Designing a minibinder against a Microbispora C40 family peptidase

A tryptophan set in a loop is the landmark of this site on the target, a C40 family peptidase from Microbispora. Its broad indole ring offers a flat surface for other side chains to lie against. The structures described here are computed, and each gain or loss reflects a prediction about the interface, with no affinity ever measured.

Target sequence: MIAVQAALRMRGTPYSWGGGGPAGPSFGIGRGAGTRGFDCSGLAEYAWARAGARVGGDTSAQWNAGIHVPRSQIRPGDLIFFASNPADPATIHHVGIAIDATRMVHAPFTGSTVRVDTWAGVPSREREFIGIVRPA

Starting binder, 91 residues: MFDEEAFRRYLALSPEAIREFFNHILSSIFGYGSGEKTPLLLEEIRLYLDLMLRYASPEDVEELKEELRRKAEAYRDDPELVEAIRAFIEA

Predicted complex (target, then binder):
């Protein structure tokens, strides 16, 4: 799957808040201004730009960039969202790109790099899981 | 090196910038609390909570305080994180 492979090729790229976009890693904002890299939504935007889709540059745009699919129907490339209040999409603070039913490639937080993590069955991630979007 | 003046200009761009900052603070706290307890991430959380107090509206600051009070159980086992959050709430 093109989007997944594009994101996986970015493994090791530093996290940078506000970093990343359709063309690749970039300098972020705040503390991220000194680091060329991706934040969570910048990686998703890059990955899906490689696959020919425009998902938008932040988690709010990406939450609305396709169809919402049931968790049981997750596919590689689907965007997985996490919110501090899972009843309220305005509280989404993180997005990952599904590689299978349990794992995602994502840019996690400051001090980390783009990597693969298991999210399914991890209590902290399960508590914040709000939904899945399949880009159109 | 943190460029505070450039960051002030970013926050002044739109109401969406403040919301993005708000959510980034929560995401950073999640990262620290979920087991990635690096000094760099904790120092970033402290910096950003201080910037919230200095540059955000009182309404936005109070909203973040209420969210952090509501989520206290999520970070109760991280004493350095608890201390940083308590200092913010009580400011």
């Amino acid at each position: 799957m093109i989007a997944v492979q594009a994101a996986l090729r970015m493994r090791g790229t530093p996290y940078s808040w506000g970093g990343g976009g359709p063309a690749g890693p970039s300098f972020g904002i705040g503390r991220g201004a000194g680091t060329r890299g991706f934040d969570c939504s910048g990686l998703a935007e890059y990955a899906w730009a490689r696959a020919g889709a425009r998902v938008g540059g932040d988690t709010s745009a990406q939450w609305n960039a396709g169809i919402h699919v049931p968790r049981s129907q997750i596919r590689p490339g689907d965007l997985i969202f996490f919110a501090s209040n899972p009843a309220d999409p305005a509280t989404i603070h993180h997005v990952g790109i599904a590689i299978d039913a349990t794992r995602m490639v994502h840019a996690p937080f400051t001090g980390s790099t783009v990597r693969v993590d298991t999210w399914a069955g991890v209590p902290s991630r399960e508590r914040e899981f709000i939904g899945i979007v399949r880009p159109a | 090196m943190f460029d505070e003046e450039a960051f002030r200009r970013y926050l002044a761009l739109s109401p969406e910038a403040i919301r993005e900052f708000f959510n980034h603070i929560l995401s950073s706290i999640f990262g620290y609390g979920s087991g990635e307890k690096t000094p760099l991430l904790l120092e970033e959380i402290r910096l950003y909570l201080d910037l919230m107090l200095r540059y955000a509206s009182p309404e936005d600051v109070e909203e973040l305080k209420e969210e952090l009070r509501r989520k206290a159980e999520a970070y109760r086992d991280d004493p350095e994180l608890v201390e940083a959050i308590r200092a913010f709430i009580e400011a």

That tryptophan is target W17, and the starting binder meets it with F7, F21, H24 and Y48. Binder helix 2 also runs past target H93, while helix 3 covers target R31, F109 and T110. Below, residues belong to the binder unless marked as the target's. Each variant is compared with the baseline, the best design so far, and its mutations carry forward only if it improves on that design.

1. S27D/F30G gives a predicted loss. D27 keeps a hydrogen bond to target H93 and adds one to target H94, but glycine gives up the ring that rested on target H93, S124, R125 and E128. The missing ring plausibly costs more than the extra bond returns.

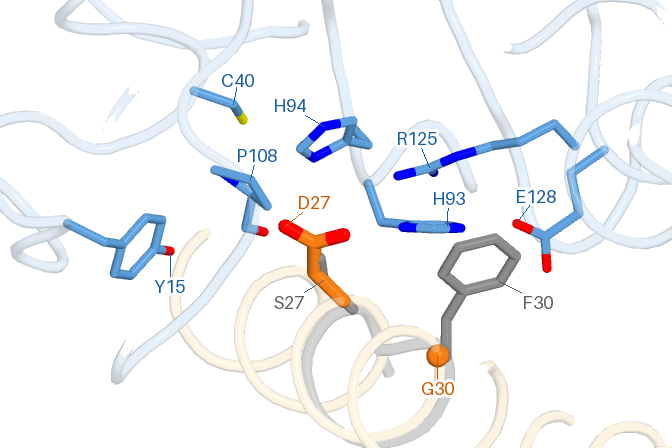
S27D/F30G near target H93, H94, R125 and E128, with old side chains gray, new ones orange and target residues blue. The close-ups each come from a single predicted structure, whose polar contacts are dashed; a bond that most other predictions lack is treated as absent in the text.

2. L41M/L47E is predicted to be strongly deleterious. M41 still lies against target F109, and E47 swaps leucine's packing on target R31 for a salt bridge. However, F2 leaves that arginine, F7 leaves target G30, and S27 loses its hydrogen bond to target H93. The charge pair may come at the expense of the surrounding fit.

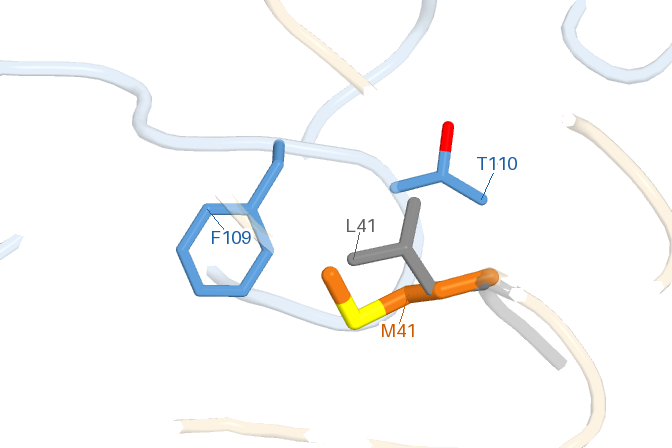
L41M beside target F109 and T110.

3. With F7E/S27D, predicted binding is much weaker. No reliable binding arrangement emerges, so the new contacts are unknown. F7 had covered target W17 and G30, and a charged glutamate is probably a poor substitute there, though D27 may also contribute.

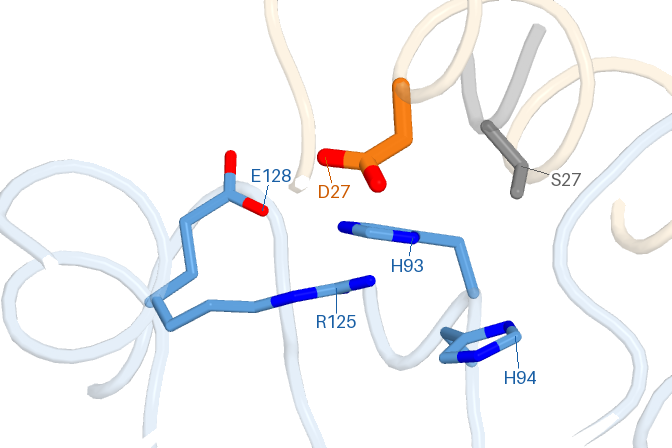
S27D with target H93, H94, R125 and E128.

4. Y10V/N23W brings a large predicted loss, and the binder cannot be placed with confidence. Valine shortens a side chain that reached target I29, while tryptophan replaces a small amide bonded to the backbone of target A90. Lost reach, added bulk or both could be responsible.

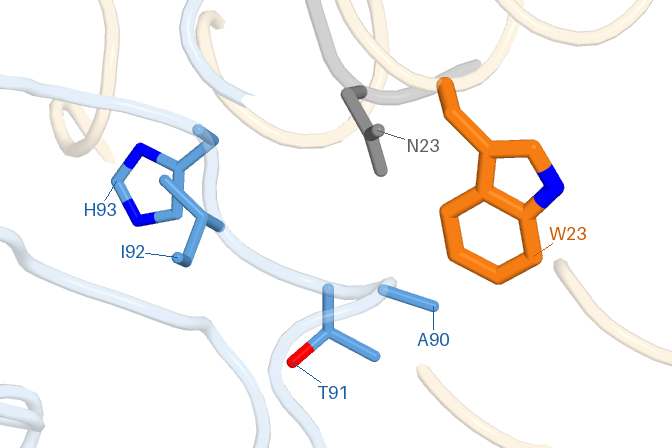
N23W laid onto the baseline pose, near target A90, T91, I92 and H93.

5. H24K/L26G sharply reduces predicted binding, leaving the complex uncertain. Lysine lacks the flat ring that H24 sets against target Y15 and W17. L26 only grazes target S84, but glycine there may loosen helix 2.

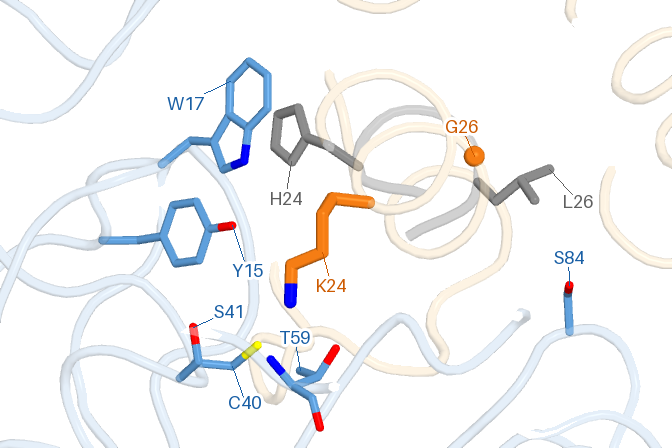
H24K/L26G superimposed on the baseline pose, with target Y15, W17 and S84.

6. For F21R/L26A, predicted binding is far weaker, with no dependable pose. F21 had rested on target W17. Arginine can stack on tryptophan, but burying its charge among neighboring rings is likely costly. The effect of trimming L26 cannot be separated out.

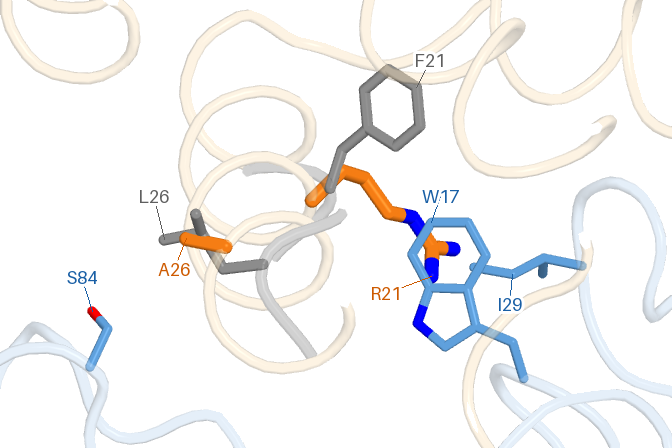
F21R/L26A laid onto the baseline pose, with target W17, I29 and S84.

7. F2Y/K71R produces a large predicted loss. R71 trades a hydrogen bond to the backbone of target S84 for a salt bridge with target E128, but also approaches the positive target R127. Y2 loses phenylalanine's hold on target G30 and R31, and F7 comes off target W17 and G30. New contacts, including Y10 on that tryptophan, apparently do not compensate.

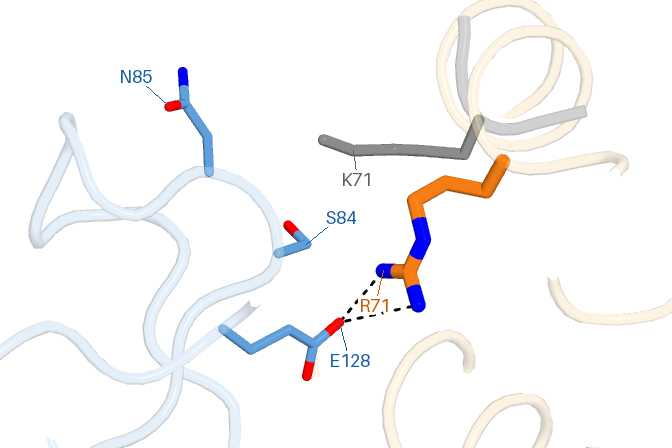
K71R near target S84, N85 and E128.

8. L40I/Y48F is predicted to be highly deleterious, and no trustworthy complex results. Both mutations look conservative. Yet phenylalanine lacks the hydroxyl with which Y48 can bond to the backbone of target R31, and isoleucine changes the shape presented to target T110. Either detail may matter.

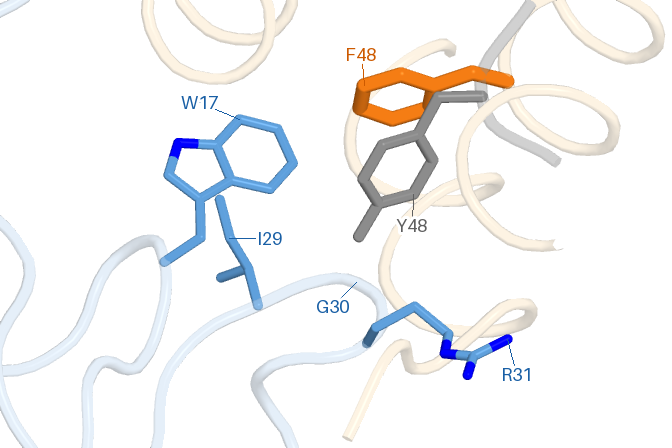
Y48F overlaid on the baseline pose, with target W17, I29, G30 and R31.

9. E36L/E67L greatly weakens predicted binding, and the binder's placement becomes unclear. Leucine cannot reproduce the salt bridge from E36 to target R115, which is one plausible cause. E67 had only brushed target S84, though replacing it also removes a polar group.

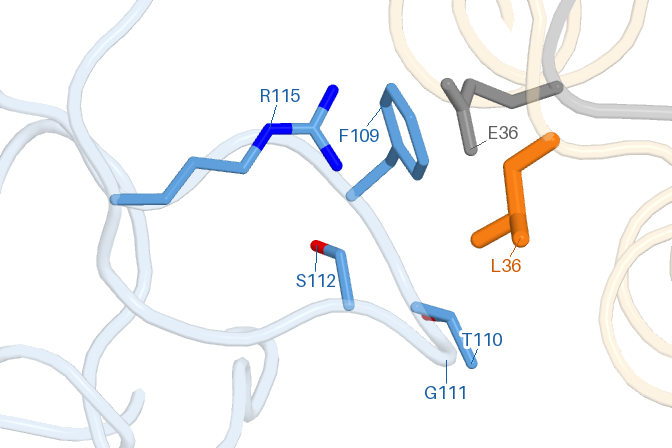
E36L near target F109, T110 and R115.

10. E43D/I85L gives a large predicted gain. Neither original residue holds a steady contact with the target. Afterward, D43 in helix 3 just grazes target R31, and L85 in helix 5 still has no lasting contact. These contacts do not explain the result. Both mutations enter the baseline.

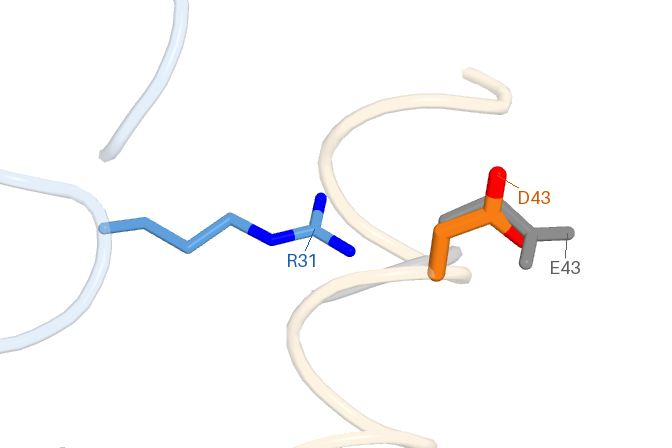
E43D beside target R31.

11. With H24P/F30W, predicted binding is greatly reduced. W30 extends its packing to target F82 and H94, but P24 loses target Y15, Y48 leaves target W17, and N23 loses its bonds to the backbone of target A90 and I92. Proline may distort helix 2, so the worth of tryptophan alone stays open.

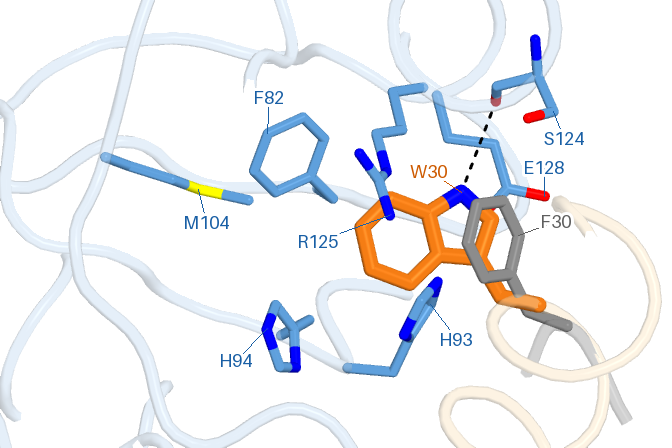
F30W among target F82, H93, H94, S124, R125 and E128.

12. N23Y/L41H leads to a large predicted loss and no convincing pose. N23 had bonded to the backbone of target A90 and I92, a geometry that tyrosine is unlikely to match. Histidine also puts a more polar group where L41 met target F109.

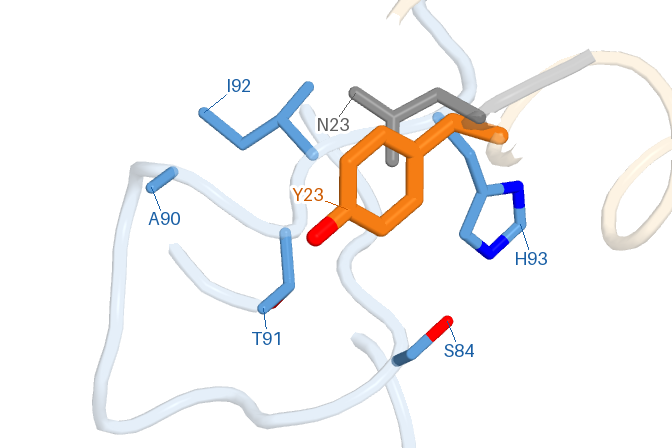
N23Y near target A90, T91, I92 and H93.

13. H24W/E44S makes predicted binding much weaker, and the new contacts cannot be assigned. Tryptophan may be too large for histidine's place against target Y15 and W17. Serine is probably too short to keep the hydrogen bond from E44 to target T110.

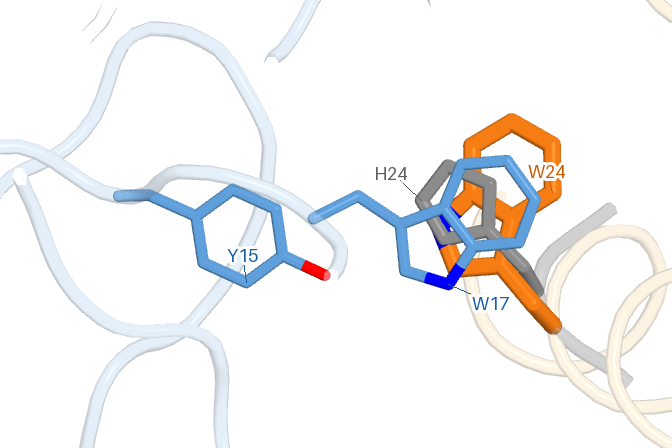
H24W laid onto the baseline pose, beside target Y15 and W17.

14. E20D/F21W is predicted to be strongly deleterious, with no reliable docking. Aspartate retains the negative charge that sat near target D58, while tryptophan enlarges the ring facing target W17. Crowding is a possible explanation, since aromatic residues differ considerably in shape.

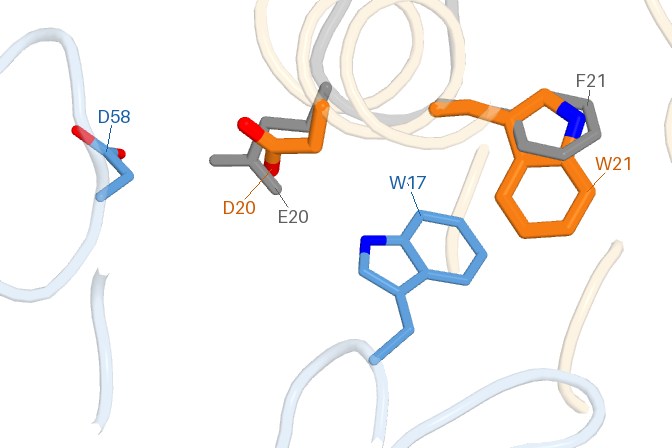
E20D/F21W superimposed on the baseline pose, with target W17 and D58.

15. F30G/G31Y results in a large predicted loss. Y31 reaches target P108, F109 and R125, hydrogen bonding to the last, but position 30 loses all steady contact. The salt bridge from K71 to target E128 also goes, as does the bond from Y48 to the backbone of target R31. A ring one position along seems unable to replace the original.

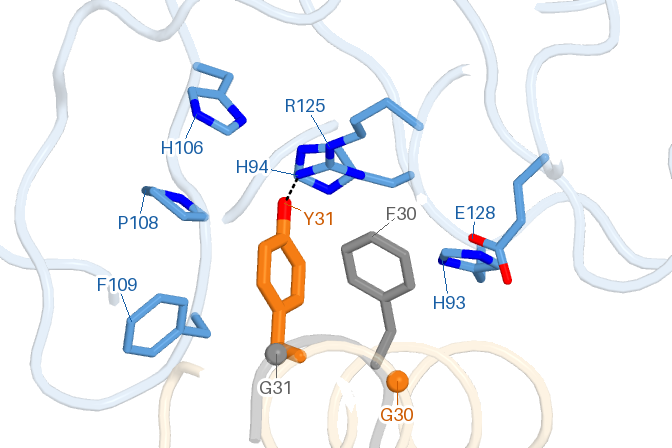
F30G/G31Y with target H93, P108, F109, R125 and E128.

16. L26I/F30Y is predicted to be beneficial. Y30 keeps phenylalanine's packing and adds hydrogen bonds to target S124 and R125. I26 settles against target H93, where leucine only skimmed target S84, and both E67 and K71 gain hydrogen bonds to that serine. Adding bonds while preserving packing probably helps, though neither mutation can take sole credit. Both join the baseline.

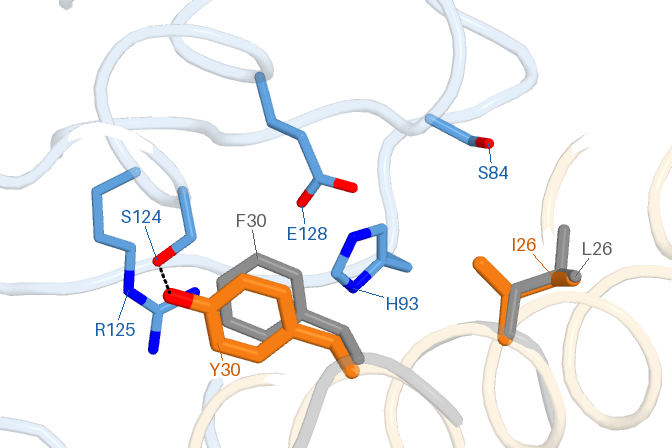
L26I/F30Y with target S84, H93, S124, R125 and E128.

17. For E20R/H24D, predicted binding is far weaker. R20 removes the like-charge pairing with target D58 and forms a salt bridge with target D39, while D24 hydrogen bonds to target Y15 instead of packing against it. Meanwhile N23 loses both bonds to the target backbone and F7 leaves target G30, suggesting that the new interactions shift the binder unfavorably.

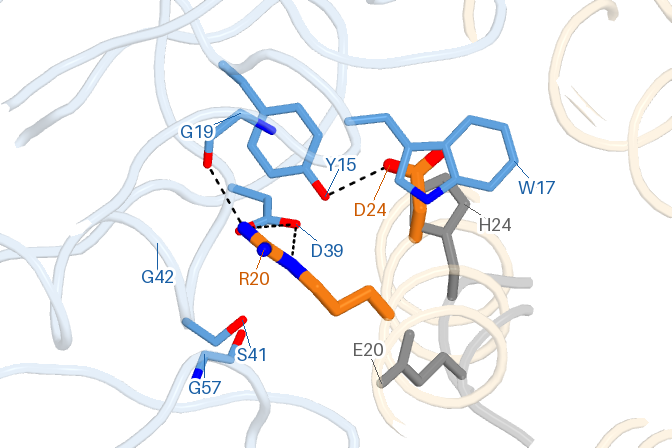
E20R/H24D near target Y15, W17, G19, D39 and G57.

18. R19E/L47I reduces predicted binding. E19 loses arginine's faint contact with target A90, and I47 scarcely reaches target R31, against which leucine had packed. E44 gains a salt bridge to that target arginine, but this may not make up for the thinner packing.

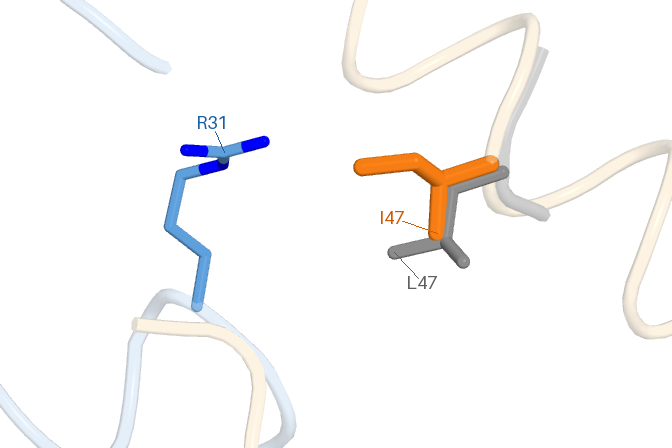
L47I beside target R31.

19. H24R/S27Q gives a predicted loss. R24 gives up target Y15 and forms a salt bridge with target D39, and Q27 extends the hydrogen bonding from target H93 to target H94 and P108. However, F7 leaves target W17 and G30, and E44 stops packing against target R31. The longer side chains may gain their partners by displacing other parts of the interface.

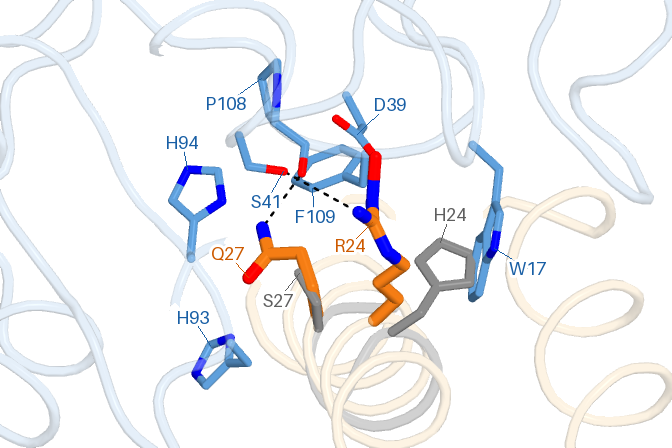
H24R/S27Q with target W17, D39, H93, H94 and P108.

The best design overall is variant 16, which carries L26I/F30Y/E43D/I85L. Its predicted binding is much stronger than that of the starting binder, and its interface is modelled with confidence.

Final binder: MFDEEAFRRYLALSPEAIREFFNHIISSIYGYGSGEKTPLLLDEIRLYLDLMLRYASPEDVEELKEELRRKAEAYRDDPELVEALRAFIEA

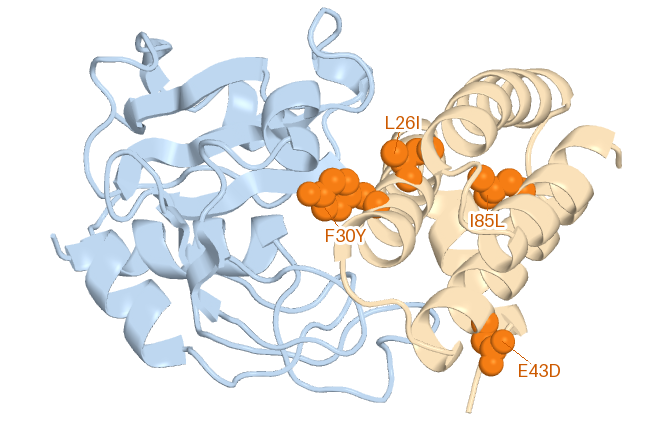
The final complex, with the target pale blue, the binder pale orange and the side chains that differ from the start as orange spheres.

What does this target want from a binder? Because the mutations come in pairs, preferences at single positions are inferences. The predictions favor a cluster of rings around target W17, supplied by F7, F21, H24 and Y48, with F2, Y10 and L47 covering target I29 to R31. Every variant that replaces H24 is a predicted loss. Around target H93, they favor small hydrogen-bonding residues, N23 and S27, together with isoleucine at 26 and a ring at 30, best seen as a tyrosine that both packs and bonds.

Along target F109 and T110, the predictions favor keeping the leucines at 40 and 41 and the hydrogen-bonding glutamate at 44, with E36 paired to target R115. They also favor D43 with L85, for reasons the contacts leave unclear. They disfavor variants that put glycine or proline into helix 2, bring charge or extra bulk into the ring cluster, or gain a salt bridge at the cost of existing packing and bonds to the target backbone.